# Substitutions in a nanobody designed against a DUF6455 family protein

The target was a DUF6455 family protein from Paracoccaceae.

Target sequence: MIGLTRLDRHATLVGRMAETTGIDMADALVTGRLSGPSLRGAVLRCCGCDKAEACQGWLDAQERGRQERQAGAAPATAPDYCRNRDLMARLRP

Starting nanobody, numbered sequentially along the chain: QVQLVESGGGLVQAGGSLRLSCAASGFTFIINSMYWYRQAPGKEREWVAAIRILFGITEYADSVKGRFTISRDNAKNTVYLQMNSLKPEDTAVYYCYVPLRGDYWGQGTQVTVSA

Co-folded model of the target and the binder:
Amino acid sequence: MIGLTRLDRHATLVGRMAETTGIDMADALVTGRLSGPSLRGAVLRCCGCDKAEACQGWLDAQERGRQERQAGAAPATAPDYCRNRDLMARLRP
Amino acid sequence: QVQLVESGGGLVQAGGSLRLSCAASGFTFIINSMYWYRQAPGKEREWVAAIRILFGITEYADSVKGRFTISRDNAKNTVYLQMNSLKPEDTAVYYCYVPLRGDYWGQGTQVTVSA
């Protein structure tokens, strides 16, 4: 079983990726566009990713840029290495 | 803004029970882990219990295993700590904590266990 620390890291990355790519995860869950099992699957896929450091750096940069240009900016698209990029694209409103 | 509000602390005799609550807001509850820590006077803050909310996976410090249970209610965005068979050494301020980009701590709730 994956340890709690690894699950925490990758759940955080999934949540940050959703935010950065314009996904309202709470709304997706309430409206049924995202299920609990699908979200657990996304976290487990992310746990299998070997690009966690690149992902963190990319998210850090996106979050800095978003804070500076917040009004009117389109959400970023997930990097090509993200194992959840297709999920993020499908959940985009 | 992130808010964590603890409640349920109080004075109880050894062997008694208390249930602490931590109401959370300002972040997506289900994707996060939440933690209980405690700090006794003159001691370092120490980890007590953790829950991976999405998976329902729990972990406990050895000193509380079998006596404390961490749980959550996703509808209320609330984490609980059920404390049974309390001992005087459990006396501390209990804090809930979420490790977002910044460390966020609640205000704490005092638990006092008398002999």

All structures and binding effects described here, however plausible, were predicted rather than measured.

## Round 1: Binder positions 30 and 55

Changing isoleucine 30 to alanine and phenylalanine 55 to threonine was a large predicted loss for binding. The variant could not be placed reliably on the target, and the starting nanobody remained the working design.

Phe55, in CDR2, had rested against the target's Leu7, Arg40, Val43 and Leu44, whereas Ile30, in CDR1, had only grazed target Leu29 and Leu39. Small, polar threonine probably could not cover the ring's largely hydrophobic patch, although the two substitutions were not separated.

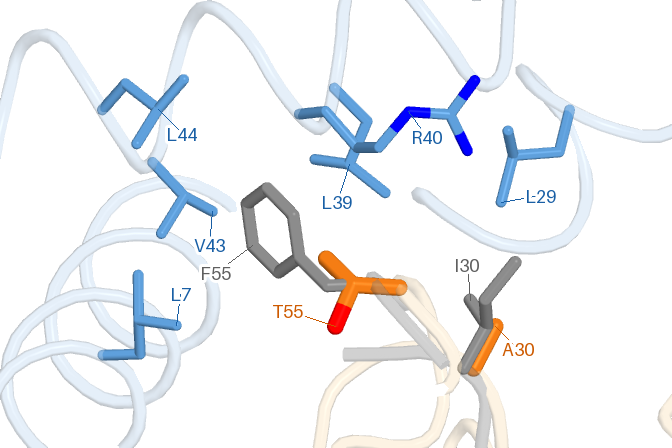
Phenylalanine 55 to threonine and isoleucine 30 to alanine, overlaid on the earlier pose near target Leu7, Leu39, Val43 and Leu44, with old side chains gray, new ones orange and target residues blue. These views use one predicted model apiece and draw its polar contacts as dashes; the text counts only contacts that most of the models share.

## Round 2: Binder position 28

When threonine 28 was changed to leucine, the binder was predicted to bind about as strongly as before. Thr28, in CDR1, had made no lasting contact, while leucine reached the target's Met25 and Ala26. The binder's Ile31 lost its own contact with target Met25, however, so the gain may have been offset. The substitution was not kept.

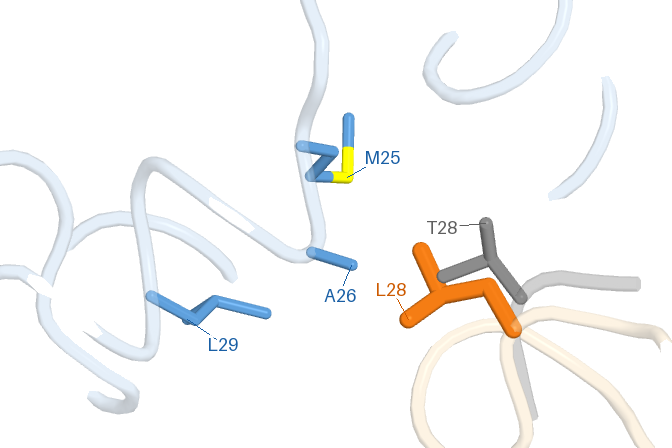
Threonine 28 to leucine, with target Met25, Ala26 and Leu29.

## Round 3: Binder positions 55, 57 and 101

With phenylalanine 55 to aspartate, isoleucine 57 to valine and arginine 101 to glutamine in place, the binder was predicted to underperform the working design badly. No credible complex emerged.

Aspartate put a charge where Phe55 had met hydrophobic side chains. Glutamine could not reproduce the salt bridges from Arg101, in CDR3, to target Glu19 and Glu63, though it also removed a positive charge near target Arg16 and Arg66. Either change could have been costly. Ile57 had only brushed target Leu4 and Leu7.

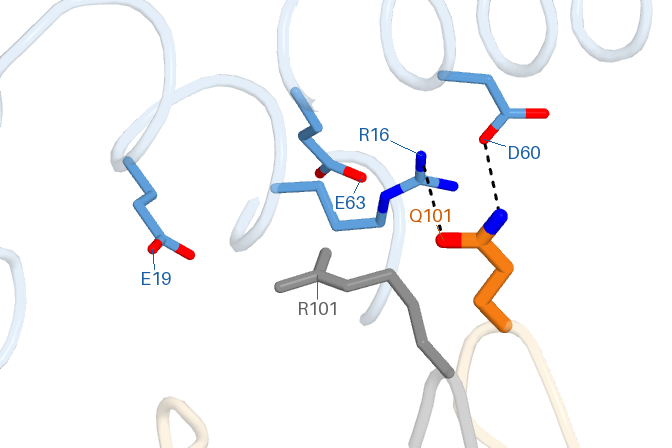
Arginine 101 to glutamine, with target Arg16, Glu19 and Glu63.

## Round 4: Binder positions 28, 31 and 99

On changing threonine 28 to leucine, isoleucine 31 to leucine and proline 99 to arginine, predicted binding went up. All three were carried into the working design.

Leu28 again met target Met25 and Ala26. In CDR1, Leu31 gave up isoleucine's contact with target Ala11 but held Met25 and Leu39, so both leucines now shared the target's methionine. Position 99, in CDR3, had no persistent contact before or after. Since Leu28 alone had been neutral, the gain presumably required Leu31, an indirect effect of Arg99, or both.

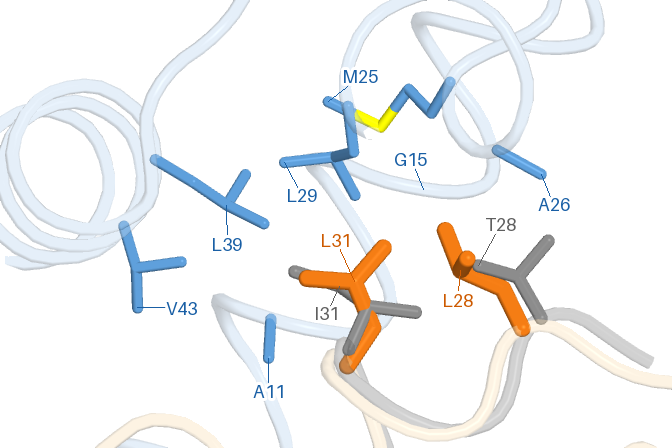
Isoleucine 31 to leucine and threonine 28 to leucine, with target Ala11, Met25, Ala26 and Leu39.

## Round 5: Binder positions 35 and 52

Changing tyrosine 35 to glutamine and arginine 52 to phenylalanine made the binder superior to the working design in predicted binding. Both substitutions were adopted.

Arg52, in CDR2, had lain against target Leu4, Leu7 and Asp8, forming a salt bridge with the aspartate. Phenylalanine kept the leucines and added target Ala11. Tyr35 had by then only skimmed Asp8, and glutamine made no stable contact. The salt bridge thus appeared dispensable, perhaps because an uncharged residue was easier to bury beside leucines, but neither substitution could be credited alone.

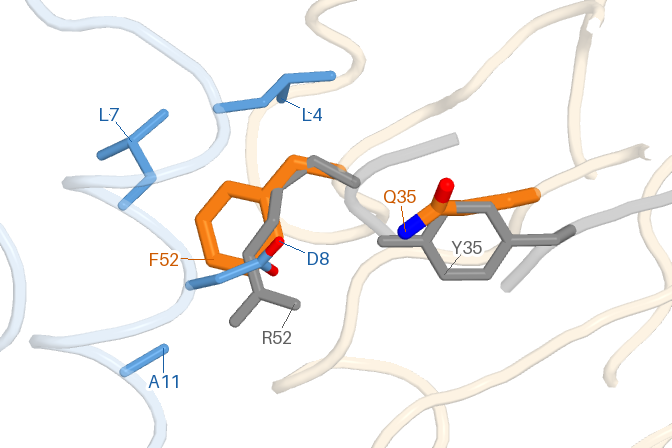
Arginine 52 to phenylalanine and tyrosine 35 to glutamine, with target Leu4, Leu7, Asp8 and Ala11.

## Round 6: Binder position 30

In the modelled complex, the isoleucine 30 to valine variant bound about as favorably as the working design. Both side chains made only glancing contact with target Leu29 and Leu39, so removing one carbon apparently cost little. Ile30 stayed.

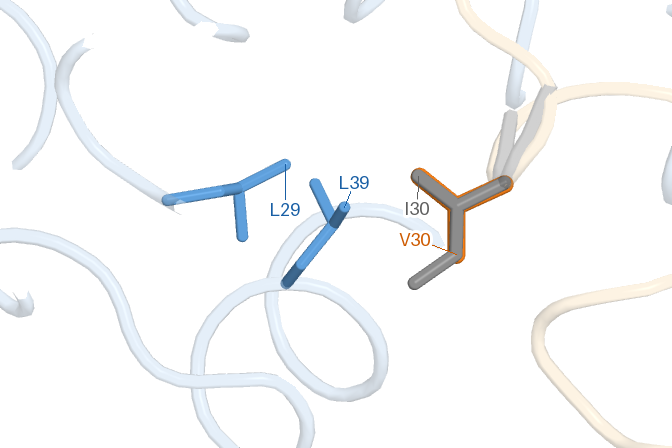
Isoleucine 30 to valine, with target Leu29 and Leu39.

## Round 7: Binder positions 28, 31 and 55

Changing leucine 28 to histidine, leucine 31 to isoleucine and phenylalanine 55 to tyrosine was a severe loss for computed binding. The variant had no dependable docked position.

Histidine brought polarity to a contact with target Met25, Ala26 and Leu29. Isoleucine moved the side-chain branch closer to the backbone at a position that had met target Ala11 and Leu39 in this comparison. Tyrosine added a hydroxyl that the patch around target Leu7, Val43 and Leu44 may not have accommodated. Their individual costs remained unknown.

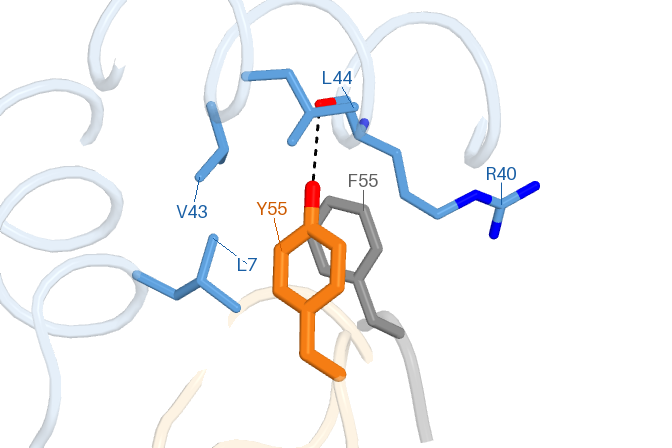
Phenylalanine 55 to tyrosine, with target Leu7, Arg40, Val43 and Leu44.

## Round 8: Binder positions 32 and 50

Once asparagine 32 was changed to lysine and alanine 50 to tryptophan, the binder was expected to bind less strongly. In CDR2, tryptophan pressed against target Leu4, which alanine had hardly reached, and the binder's Phe52 gained contact with target Asp8. In CDR1, position 32 traded a faint contact with that aspartate for one with target Thr12. The added contacts did not explain the decline, and neither substitution was kept.

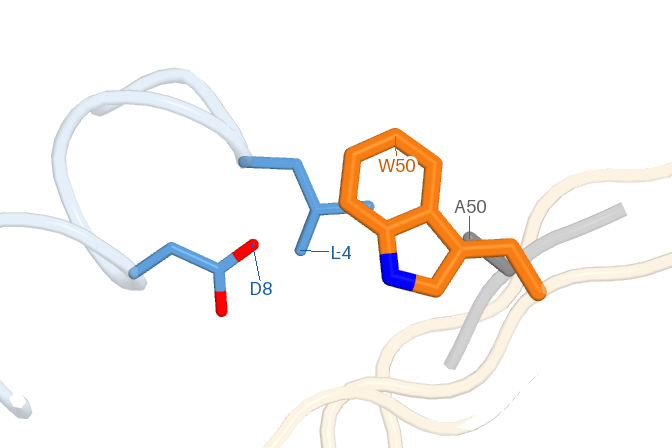
Alanine 50 to tryptophan, with target Leu4 and Asp8.

## Round 9: Binder position 52

With phenylalanine 52 to glutamine in place, the binder outperformed the working design in the predictions, and Gln52 was carried forward.

Glutamine retained target Leu4 and Leu7 and let go of Ala11. No new hydrogen bond accounted for the gain. Possibly a slender, flexible side chain with a neutral polar tip suited a site where the target's leucines bordered its charged Asp8.

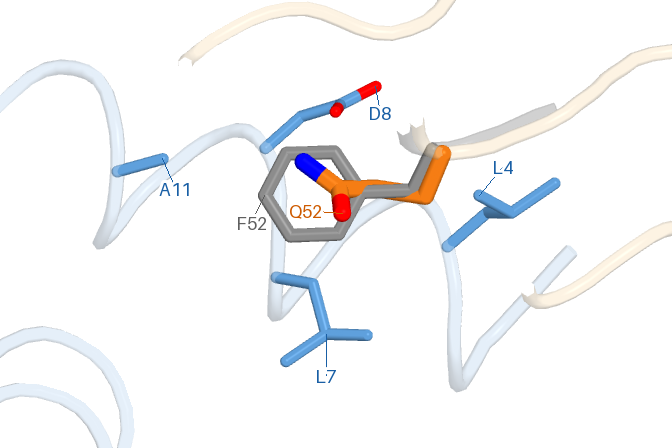
Phenylalanine 52 to glutamine, with target Leu4, Leu7, Asp8 and Ala11.

## Round 10: Binder position 55

When phenylalanine 55 was changed to isoleucine, predicted binding went down sharply. Isoleucine still met target Leu7, Arg40 and Leu44 but no longer reached Val43. A firmer contact between the binder's Ile57 and target Leu7 did not compensate. This isolated substitution suggested that hydrophobicity alone was insufficient, and that the site needed the reach and flat shape of the ring. Phe55 stayed.

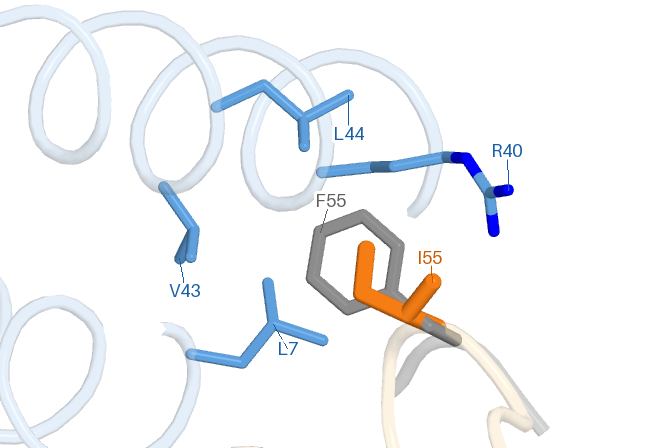
Phenylalanine 55 to isoleucine, with target Leu7, Arg40, Val43 and Leu44.

## Round 11: Binder position 54

Changing leucine 54 to phenylalanine presumably made the binder far inferior to the working design at binding the target. The prediction settled on no trustworthy arrangement.

Leu54, in CDR2, had nestled against target Leu39 and Arg40, with a backbone hydrogen bond to the arginine. A larger, rigid ring may have crowded that helical surface and kept the loop from seating. Leucine was retained.

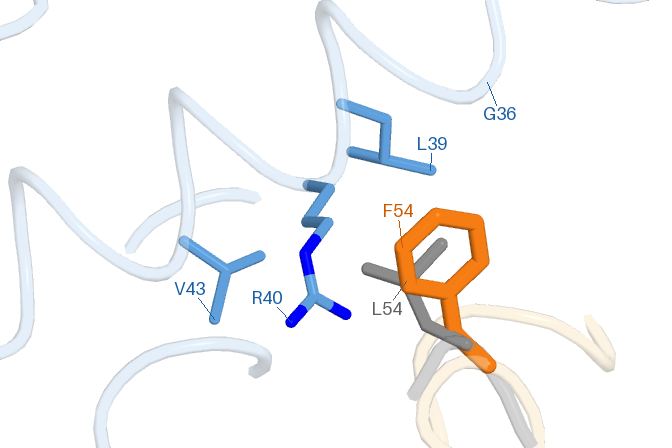
Leucine 54 to phenylalanine, with target Gly36, Leu39, Arg40 and Val43.

## Round 12: Binder positions 52 and 59

In simulations of the complex, the variant with glutamine 52 to isoleucine and glutamate 59 to valine bound much less favorably than the working design.

Both original CDR2 residues had leaned on target Leu4. Ile52 kept only target Leu7, and Val59 merely skimmed target Met1. The shorter, branched replacements were more hydrophobic but apparently lacked the reach to cover Leu4. Both were discarded.

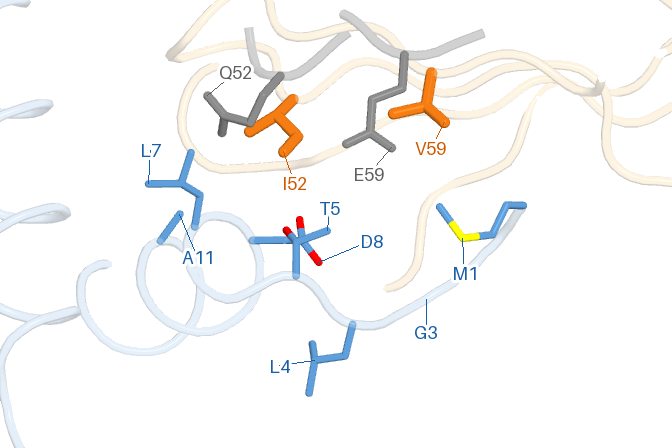
Glutamine 52 to isoleucine and glutamate 59 to valine, with target Met1, Leu4 and Leu7.

## Round 13: Binder positions 31, 54 and 55

Changing leucine 31 to proline, leucine 54 to valine and phenylalanine 55 to leucine was a predicted loss for binding.

Pro31 met target Ala11 in place of Met25 and Leu39. CDR1 seemed to rearrange: the binder's Leu28 left target Met25 and Ala26, its Phe29 took up Met25 and Leu39, and its Asn32 settled against target Asp8. Val54 kept target Leu39 and Arg40 but lost the backbone hydrogen bond, while picking up the Val43 contact that Leu55 dropped. These replacement contacts may have limited the damage, but the working design stood.

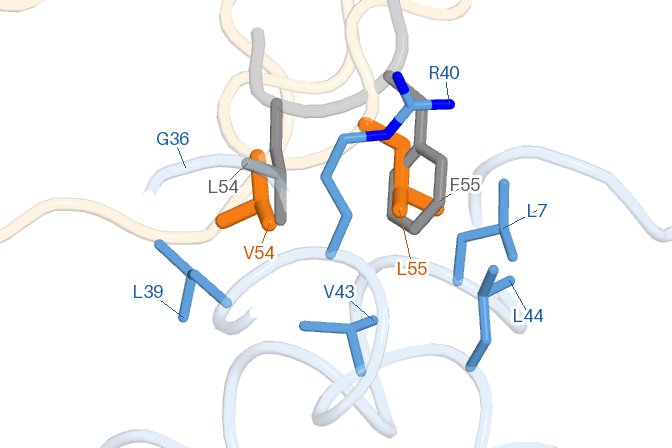
Phenylalanine 55 to leucine and leucine 54 to valine, with target Leu7, Leu39, Arg40, Val43 and Leu44.

## Round 14: Binder positions 28 and 54

After leucine 28 was changed to tyrosine and leucine 54 to aspartate, the binder was predicted to bind far less strongly. No convincing complex was found.

Aspartate might have seemed a partner for target Arg40, but it removed leucine's hydrophobic contact and put a charge beside target Leu39. Tyrosine may also have been too bulky for the spot by target Met25 and Ala26. The two effects could not be separated.

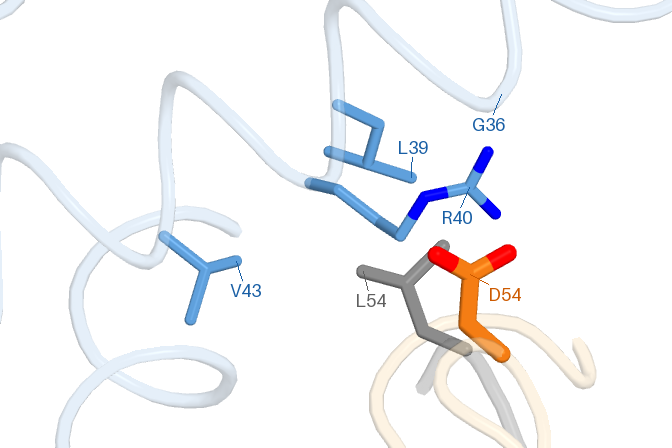
Leucine 54 to aspartate, overlaid on the earlier pose near target Leu39, Arg40 and Val43.

## Round 15: Binder positions 52 and 57

With glutamine 52 to tyrosine and isoleucine 57 to leucine in place, the modelled binder fell far short of the working design.

Tyr52 kept target Leu4 and Leu7, added Asp8 and Ala11, and hydrogen-bonded to the backbone of Leu7. Position 57 stayed on the fringe of the target's two leucines. The richer contacts did not explain the loss, although it echoed the advantage of glutamine over an aromatic ring in round 9.

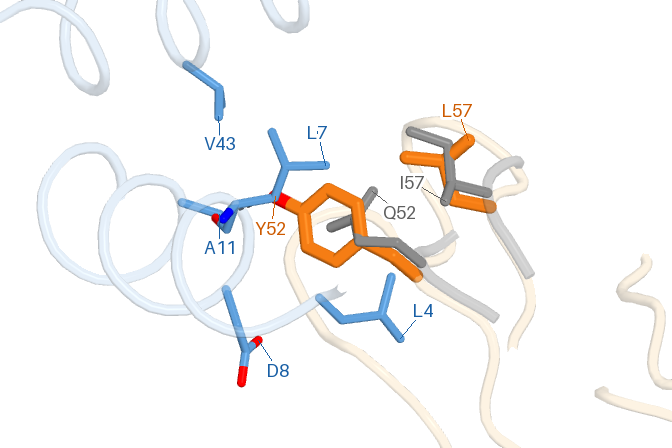
Glutamine 52 to tyrosine and isoleucine 57 to leucine, with target Leu4, Leu7, Asp8 and Ala11.

## Round 16: Binder positions 31 and 33

On changing leucine 31 to lysine and serine 33 to asparagine, computed binding dropped steeply.

Lysine abandoned target Met25 and Leu39 for Gly15, as might be expected of a charged residue avoiding a hydrophobic surface. Asparagine still touched target Asp8 but lacked the hydrogen bond that Ser33 had made from CDR1. Either loss could have contributed, and both original residues stayed.

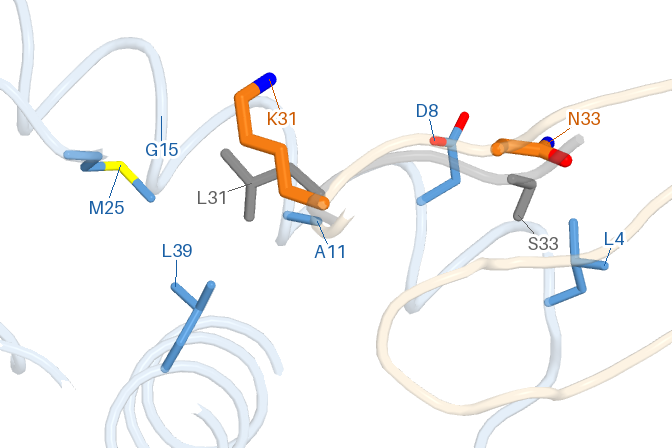
Leucine 31 to lysine and serine 33 to asparagine, with target Asp8, Gly15, Met25 and Leu39.

## Round 17: Binder positions 28 and 31

Returning leucine 28 to threonine and leucine 31 to isoleucine left the binder far inferior to the working design in predicted binding.

Thr28 only brushed target Met25 and Ala26, and Ile31 exchanged Met25 for Ala11 while keeping Leu39. The binder's Gln52 also lost target Leu7. Because Arg99 was still present, the result supported a role for the leucine pair itself, probably in covering the target's Met25.

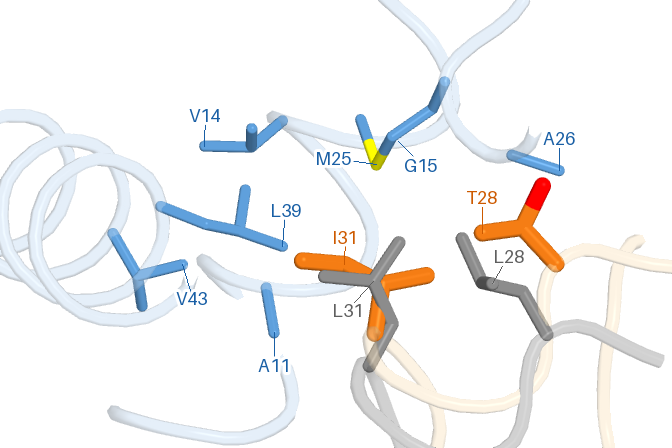
Leucine 31 to isoleucine and leucine 28 to threonine, with target Ala11, Met25, Ala26 and Leu39.

## Round 18: Binder positions 33, 50 and 54

In the simulations, the variant with serine 33 to arginine, alanine 50 to tyrosine and leucine 54 to phenylalanine bound far less favorably than the working design. Its placement on the target was unresolved.

All three substitutions added bulk: where serine had hydrogen-bonded to target Asp8, where alanine had grazed target Leu4, and where leucine had met target Leu39 and Arg40. Phe54 alone had done similar damage in round 11, so little could be inferred about the other two.

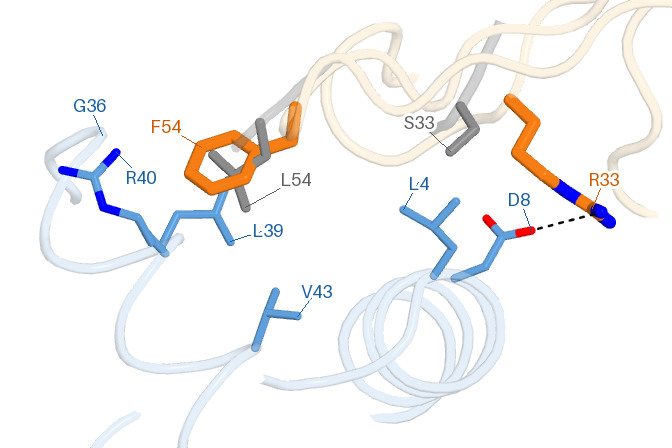
Leucine 54 to phenylalanine and serine 33 to arginine, with target Asp8, Leu39 and Arg40.

## The final design

The best design overall was the one reached in round 9, which differed from the start by Leu28, Leu31, Gln35, Gln52 and Arg99. It was predicted to bind far better than the starting nanobody, with moderate confidence in the modelled interface.

Final sequence: QVQLVESGGGLVQAGGSLRLSCAASGFLFILNSMQWYRQAPGKEREWVAAIQILFGITEYADSVKGRFTISRDNAKNTVYLQMNSLKPEDTAVYYCYVRLRGDYWGQGTQVTVSA

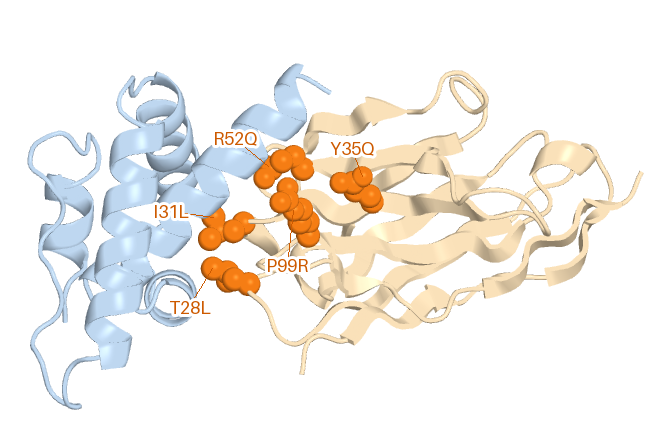
The whole final complex, with the target pale blue, the binder pale orange and the side chains that differ from the start as orange spheres.

## What the target favored

The predictions favored a binder that covered the target's helical, largely hydrophobic surface with CDR1 and CDR2. The clearest preferences were for binder Phe55 against target Leu7, Arg40, Val43 and Leu44, and binder Leu54 against target Leu39 and Arg40, with its backbone hydrogen bond. Every variant that altered either position fared worse, including the isolated changes to Ile55 and Phe54.

In CDR1, the models favored leucines at 28 and 31 together, spanning target Met25, Ala26 and Leu39, while position 30 tolerated valine. Small, polar Ser33 supplied a hydrogen bond to target Asp8, though its value was never tested alone. Near target Leu4 and Leu7, they favored neutral, flexible Gln52, accompanied by the long side chain of Glu59. A salt bridge to Asp8 was not required.

The changes to avoid, on these predictions, were shortening Phe55, enlarging Leu54 and, on the weaker evidence of combined substitutions, placing charges at binder positions 31, 54 or 55 or bulky rings at 50. Matching side-chain shape to each patch appeared to matter more than adding contacts.